The target is a bacterial DUF433 domain-containing protein, or possibly one domain of it, and the binder is a nanobody.

Target sequence: MKTSSTFDKRPRRLPITTDPEVRSGEPCFTGTRVPVSSLFVNLEGGVSLDEYLDAFPAVKRAQALAVLEFGHHAALEAAPVR

Starting nanobody: DVQLVESGGGLVQPGGSLRLSCAASGFTSSINFMGWFRQAPGKEREFIGAIKLSSGRTFYAVSEKGRFTISRDNSKNTLYLQMNSLRPEDTAVYYCAAVLEDYIDEDTPTYWGQGTLVTVSS

Structure prediction before any mutation:
């Protein structure tokens, strides 16, 4: 039996949209005017994920987690080859 | 009524810095956030960042890569925006705002200042 679950699970569509009319094309969470970068900068500044989502309710938890999961895997892929 | 008065705008060369101030008067305990917004010519108003007054937590919309820092002097009811490494793209009218809602976006402010113009040009 063939399975395409790895391709079907691939995040081929992260919840990120670039629209020139929204914040001059800055990548935002899809359906919002909230830049994706705000998630990282606010977390780096000590804001918890729950506090962030309360302040920016247009961003759904699933969207934030999808971006965090992608960043997690990207960081692992960037490790030096040995 | 709550009044917000911005100051500190002006003409600055690329790479320069400005510190904007927002003096609040008539302040009420129902205000949840104070924040900064900007509107460039021909563009929609954009959220920059805000302080949640109950926690002192600062939230940023971060196209600025940490170039902008928001702070508050509680003893003076004054909100600041420190802008560094300014670029021509930062040219806009900058607005201070107070928000009664418990969340913030471009549409939630209840009180607005009249704005201060920042021009970044060589």
């Amino acid at each position: 039996m063939k399975t395409s679950s790895t391709f079907d699970k691939r995040p081929r569509r992260l919840p990120i949209t670039t629209d020139p009319e929204v914040r001059s094309g800055e990548p935002c969470f899809t359906g919002t005017r909230v830049p994706v970068s705000s998630l990282f900068v606010n977390l780096e500044g000590g804001v918890s994920l729950d506090e962030y989502l309360d302040a920016f309710p247009a961003v759904k938890r699933a969207q934030a987690l999808a971006v965090l999961e992608f960043g997690h895997h990207a960081a692992l892929e960037a490790a030096p080859v040995r | 009524d709550v009044q917000l008065v911005e100051s500190g705008g002006g003409l600055v060369q690329p790479g320069g810095s400005l510190r904007l101030s927002c003096a609040a008067s008539g302040f009420t305990s129902s205000i949840n956030f104070m924040g900064w917004f900007r509107q460039a010519p021909g563009k929609e108003r954009e959220f920059i960042g805000a302080i949640k007054l109950s926690s002192g937590r600062t939230f940023y919309a971060v196209s600025e890569k940490g170039r902008f820092t928001i702070s508050r002097d509680n003893s003076k009811n004054t909100l600041y925006l420190q802008m560094n490494s300014l670029r021509p793209e930062d040219t806009a009218v900058y607005y201070c705002a107070a928000v009664l809602e418990d969340y913030i976006d471009e549409d939630t402010p209840t009180y607005w200042g009249q704005g201060t113009l920042v021009t970044v040009s060589s």

The target's site spans helices and loops, with nonpolar Val41, Val47, Ala55, Phe56 and Pro57 alongside charged Arg23, Arg33, Glu51 and Asp54. Numbering is sequential along each chain and follows no antibody scheme. All structures and outcomes here are computed predictions, not assay results.

Each design is made from and compared with the best so far, called the parent, which is initially the starting nanobody. Changes are always in the binder.

## Design 1

Q: CDR2's Arg57 forms a salt bridge with target Glu51 and a hydrogen bond to the backbone of target Gly46. What does R57W do?

A: The modelled interaction gets weaker, and no reliable pose emerges. Tryptophan is bulky and uncharged, so the lost salt bridge may be part of the cost.

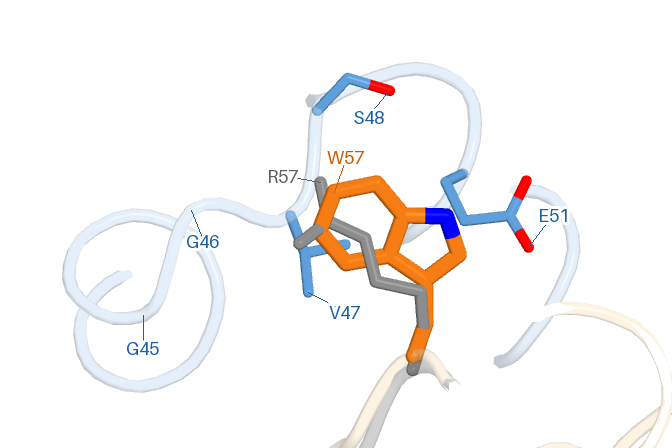
R57W near target Gly46 and Glu51, with the old side chain gray, the new one orange and target residues blue. Dashes in these pictures mark polar contacts in a single prediction; the text goes by what most predictions agree on, which may be fewer bonds.

## Design 2

Q: Near Arg57, binder Phe59 rests against target Val47, Glu51, Ala55 and Phe56, while CDR3's Glu106 pairs with target Arg33. How does R57E+F59T+E106D fare?

A: The calculation strongly disfavors it and leaves the pose uncertain. Glutamate may repel target Glu51, and threonine offers less packing surface, but the effects cannot be separated.

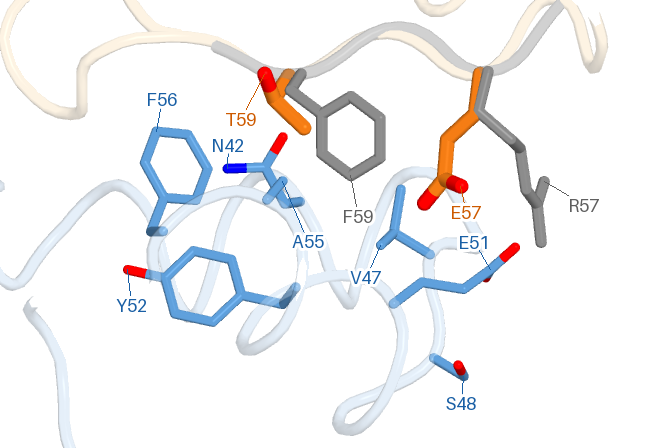
F59T and R57E, overlaid on the parent's pose, near target Val47, Glu51 and Phe56.

## Design 3

Q: R57F+E106Y replaces the partners of target Glu51 and Arg33 with aromatic rings. What follows?

A: The modelled interaction weakens. The new contacts are uncertain, but neither ring can form a salt bridge, which plausibly contributes.

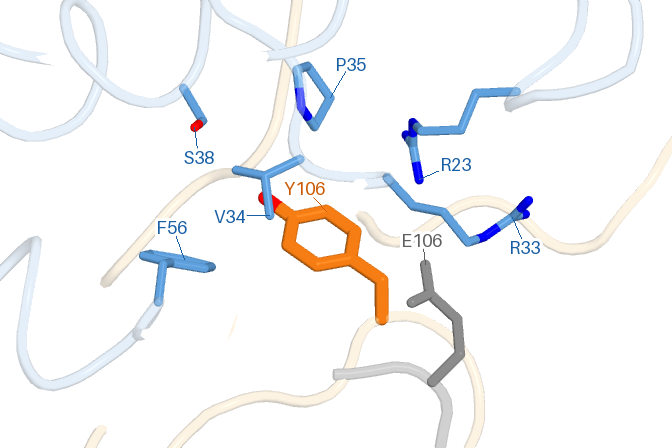
E106Y near target Arg23, Arg33 and Pro35.

## Design 4

Q: CDR3's Tyr103 lies against target Pro57. What happens when Y103F removes its hydroxyl?

A: The modelled interaction is about the same, and the parent stays. Phenylalanine still meets Pro57, suggesting that the hydroxyl is dispensable. Target Arg33 gains packing from binder Glu106 and a salt bridge from binder Asp107, without evident benefit.

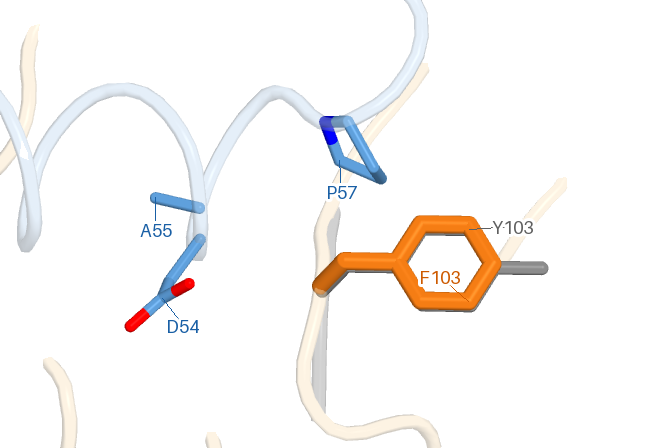
Y103F near target Asp54, Ala55 and Pro57.

## Design 5

Q: R57K+F59P+D102Y alters both CDR2 contacts with target Glu51, plus binder Asp102, which grazes target Asp54. What is the result?

A: It is disfavored by the calculation, with no dependable pose. Lysine keeps the charge, but proline removes an aromatic ring and may distort the backbone. No single change can be blamed.

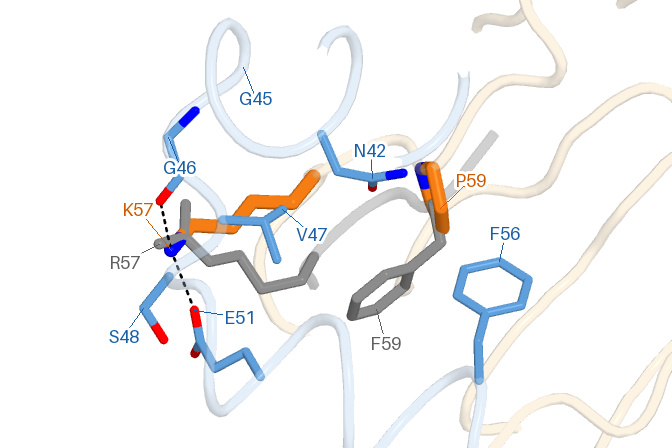
F59P and R57K near target Val47, Glu51 and Phe56.

## Design 6

Q: What comes of R57P+F59G+E106Y, which replaces the salt-bridge partners of target Glu51 and Arg33 and the ring against target Phe56?

A: The modelled interaction is weaker, and the binder cannot be placed reliably. Losing two charges and a large packing surface together is a likely reason.

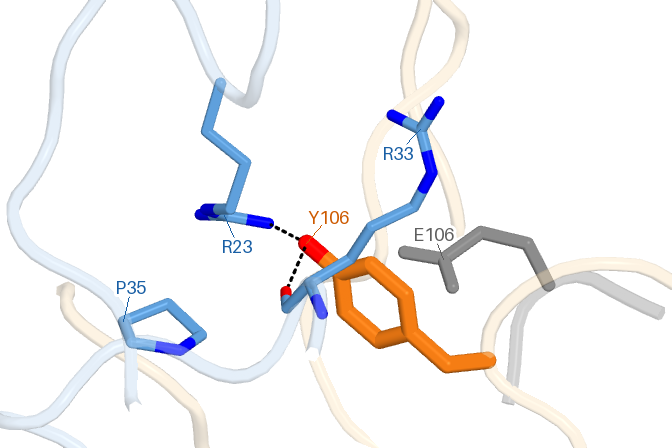
E106Y beside target Arg23, Arg33 and Pro35.

## Design 7

Q: Y103R puts a charged, flexible side chain where tyrosine meets target Pro57. Does it matter?

A: The modelled interaction is essentially unchanged, so the parent is kept. Arginine also lies against Pro57, suggesting that this contact needs no ring.

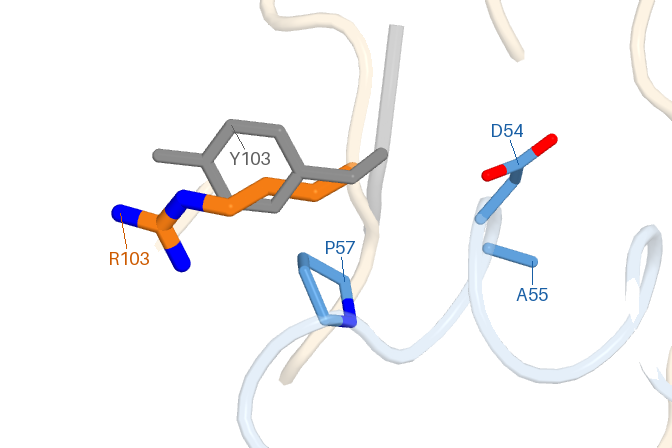
Y103R near target Asp54, Ala55 and Pro57.

## Design 8

Q: Binder Ile104 shares a backbone hydrogen bond with target Ala55. How does R57V+F59Y+I104V fare, changing it along with both contacts to target Glu51?

A: The calculation disfavors it and yields no trustworthy pose. Two changes are conservative, so losing arginine's charge is a reasonable suspect, though it is not isolated here.

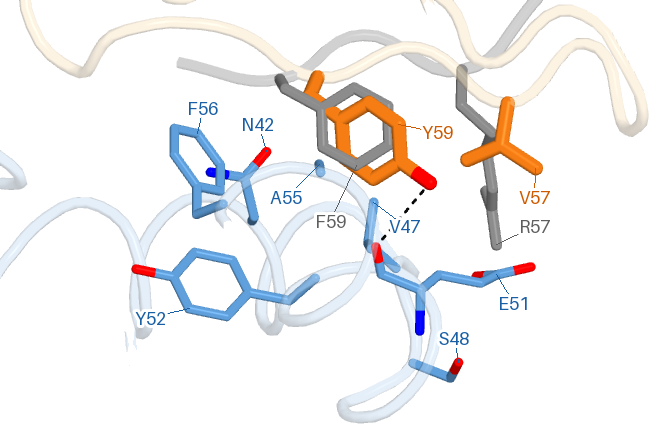
F59Y and R57V near target Val47, Glu51 and Ala55.

## Design 9

Q: CDR3's Asp102 only brushes target Asp54. What does D102S do?

A: The modelled interaction gets stronger, and this design becomes the parent. Serine's contact with Asp54 is just as marginal, so the gain may come from easing repulsion between two negative charges.

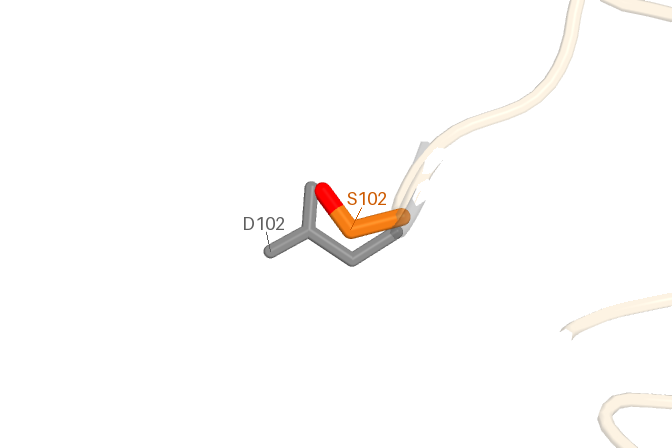
D102S, with no target residue close enough to draw.

## Design 10

Q: Neighboring binder Glu101 has no persistent target contact. What is the effect of shortening it with E101D?

A: The change is disfavored by the calculation. Aspartate makes no steady contact either. Binder Phe33 and Val62 gain packing on target Ala55 and Ser37, and binder Lys52 pairs with target Asp54, while binder Tyr60 leaves target Val41. These shifts do not clearly explain the result.

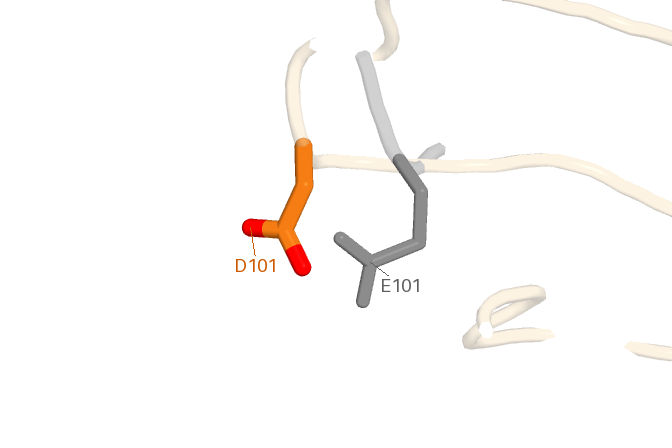
E101D, with no target residue in drawing range.

## Design 11

Q: Neither Ser55 in CDR2 nor Thr108 in CDR3 consistently touches the target. How does S55T+T108V compare?

A: The modelled interaction gets weaker. The new residues also lack steady contacts, so the interface offers no explanation.

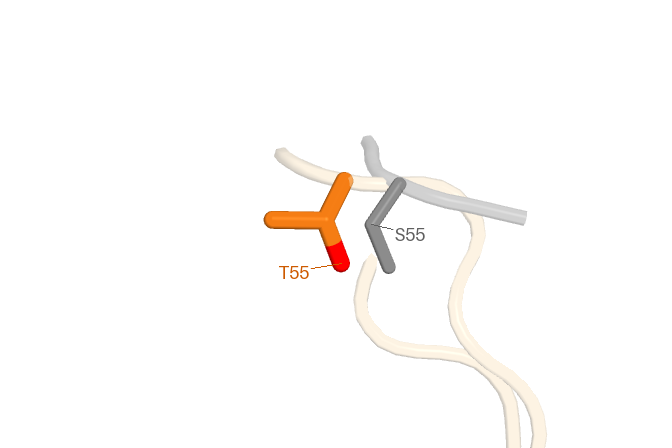
S55T, with no target residue near enough to show.

## Design 12

Q: In this parent, Arg57 meets target Val47 and Glu51, Phe59 keeps its packing, and Tyr103 touches target Ala55 and Pro57. What does R57F+F59Y+Y103M do?

A: The modelled interaction becomes much weaker, with an unresolved pose. Since position 103 tolerates other side chains, the CDR2 changes seem the likelier cause.

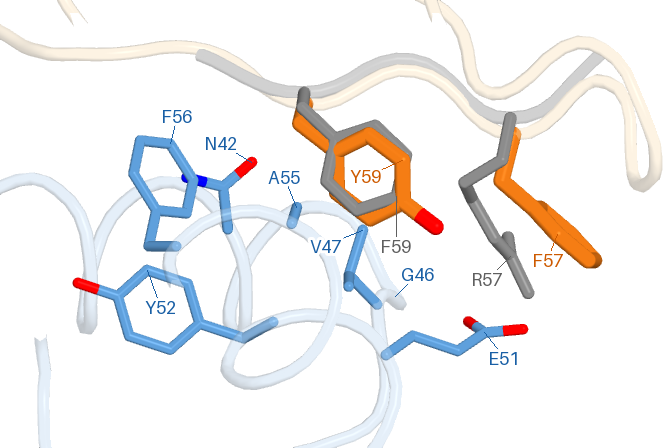
F59Y and R57F near target Val47, Glu51 and Phe56.

## Design 13

Q: Binder Thr58 grazes target Asn42 and Val47, while CDR1's Phe33 and CDR3's Val99 make no steady contact. What follows from F33Y+T58I+V99I?

A: The calculation favors it, and all three changes enter the parent. Tyr33 brushes target Ala55, Ile58 keeps the same light contacts, and Ile99 gains none. Binder Val62 gains packing on target Pro35, while binder Tyr60 loses it on target Val41. The binder may sit a little differently, but no single change earns the credit.

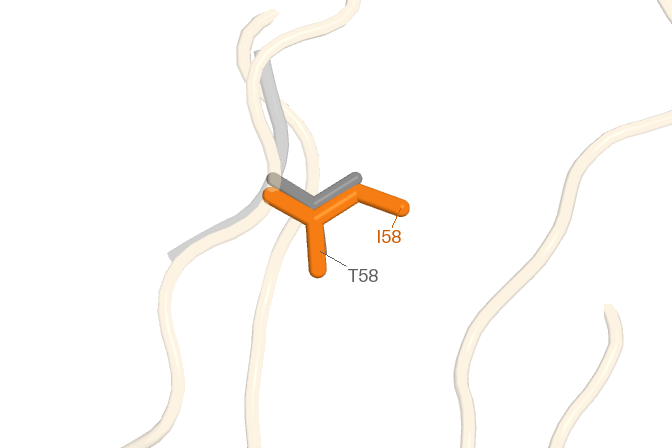
T58I, with no target residue close enough to draw.

## Design 14

Q: Binder Ile104 hydrogen-bonds to target Ala55, backbone to backbone, and leans on target Phe56. Binder Thr110 has no lasting contact. How does I104L+T110S fare?

A: The modelled interaction strengthens, making this the parent. Leu104 keeps both contacts and adds packing against Ala55, binder Tyr60 regains target Val41, and Ser110 makes no steady contact. Leucine's branching may fit better, although serine could also contribute.

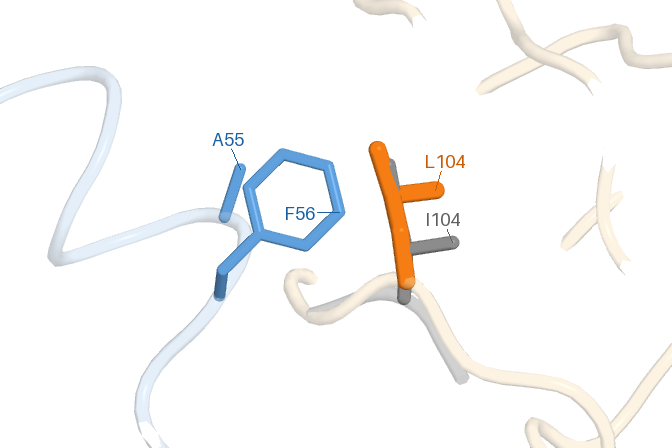
I104L near target Ala55 and Phe56.

## Design 15

Q: Binder Phe59 still covers target Val47, Glu51, Ala55 and Phe56. What does F59V do alone?

A: It is strongly disfavored by the calculation, and the pose becomes uncertain. Valine is nonpolar too, but probably too small to span this patch.

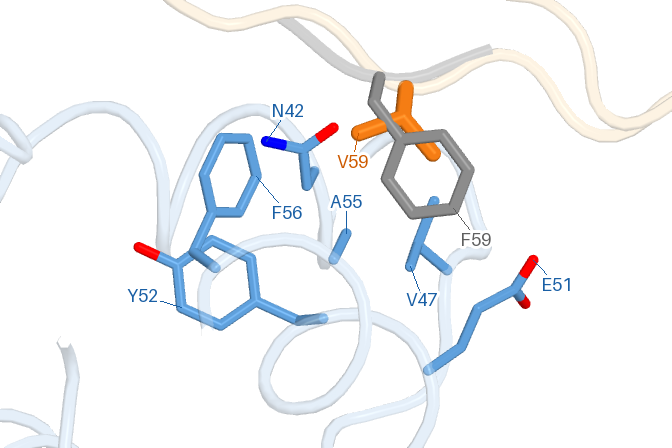
F59V near target Val47, Glu51, Ala55 and Phe56.

## Design 16

Q: Binder Tyr33 just reaches target Ala55. What happens with the larger ring of Y33W?

A: The modelled interaction gets far weaker. Trp33 presses against Ala55, while binder Leu104 loses its packing there, suggesting that the two compete for space.

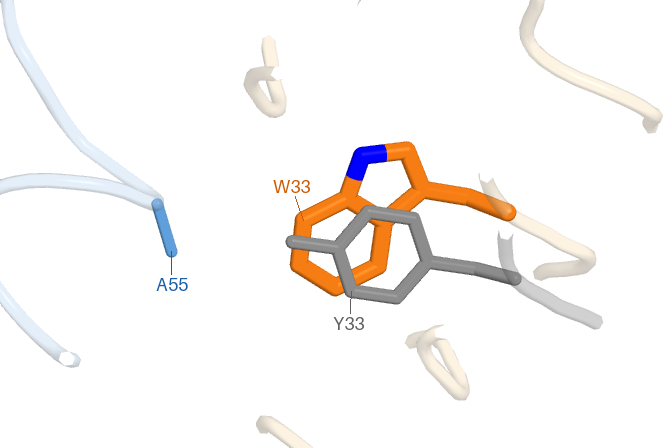
Y33W near target Ala55.

## Design 17

Q: Binder Glu106 now pairs with target Arg23, while binder Arg57 and Phe59 both meet target Val47 and Glu51. How does R57P+F59W+E106D compare?

A: The calculation disfavors it heavily and finds no convincing pose. Proline removes a charge, tryptophan may crowd the patch, and aspartate has less reach. Any of these could contribute.

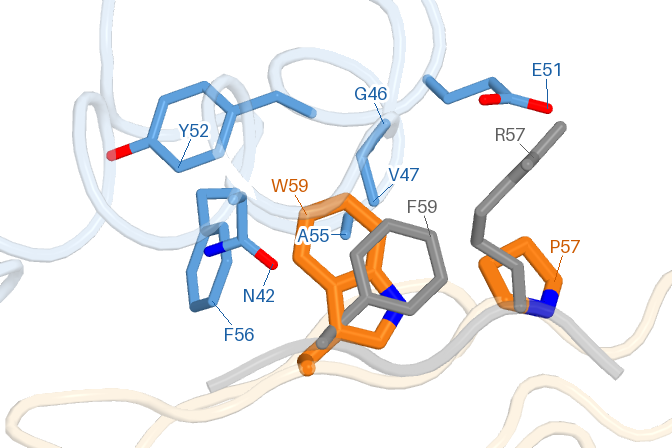
F59W and R57P near target Val47, Glu51 and Phe56.

## Design 18

Q: Binder Arg57 meets target Val47 and Glu51. Its neighbor Ile58 skims target Asn42 and Val47, and binder Ser102 skims target Asp54 and Ala55. What does R57T+I58E+S102H do?

A: The modelled interaction weakens greatly. Thr57 only grazes Val47 and has no salt bridge, while Glu58 and His102 keep the marginal contacts. Binder Tyr60 loses its packing on target Val41, and binder Ser63 its backbone hydrogen bond to target Ser37. A more negative CDR2 probably suits the area around Glu51 poorly.

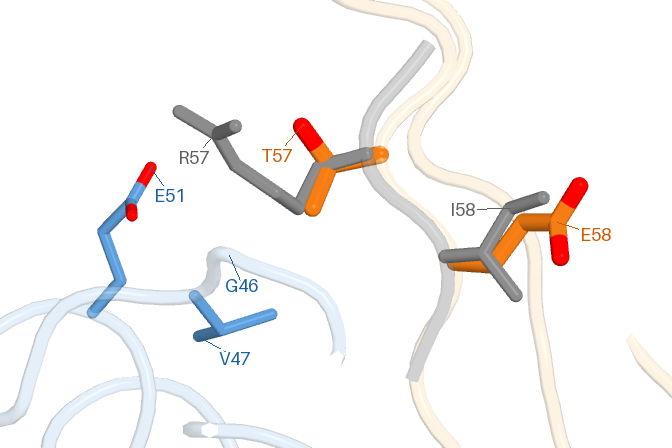
R57T and I58E near target Gly46, Val47 and Glu51.

## What the target wants

Design 14, carrying F33Y+T58I+V99I+D102S+I104L+T110S, is the best overall. Its modelled interaction is far stronger than the starting nanobody's, and its interface is predicted with moderate confidence.

Final sequence: DVQLVESGGGLVQPGGSLRLSCAASGFTSSINYMGWFRQAPGKEREFIGAIKLSSGRIFYAVSEKGRFTISRDNSKNTLYLQMNSLRPEDTAVYYCAAILESYLDEDTPSYWGQGTLVTVSS

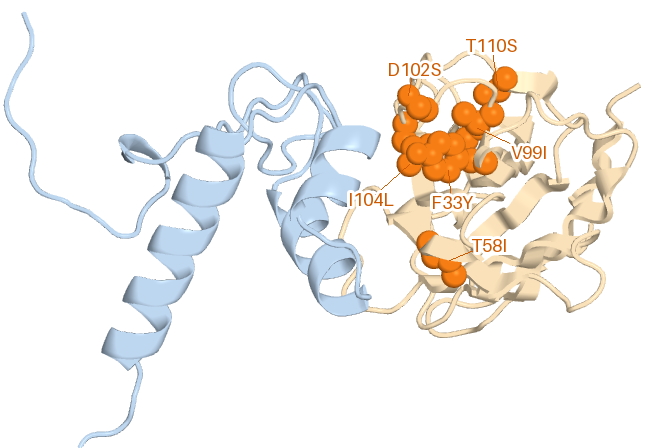
The final complex, with the target pale blue, the binder pale orange and side chains that differ from the start as orange spheres.

The predictions favor arginine at binder position 57, pairing with target Glu51, and phenylalanine at 59, covering the patch around target Val47, Ala55 and Phe56. In CDR3 they favor neutral serine over aspartate at 102, near target Asp54. Leu104 against target Ala55 and Phe56, and Tyr33 at the edge of that patch, are favored in combination with other changes. Position 103 accepts tyrosine, phenylalanine or arginine against target Pro57.

Binder Glu46 and Glu106 supply negative charge for target Arg23, and framework residues Phe47, Tyr60, Val62 and Ser63 add packing or backbone hydrogen bonds, though none of these is tested alone.

The predictions argue against giving up Arg57, shrinking Phe59 or enlarging position 33 to tryptophan. They also call for care outside the contact surface, where even a conservative change such as E101D can weaken the modelled interaction.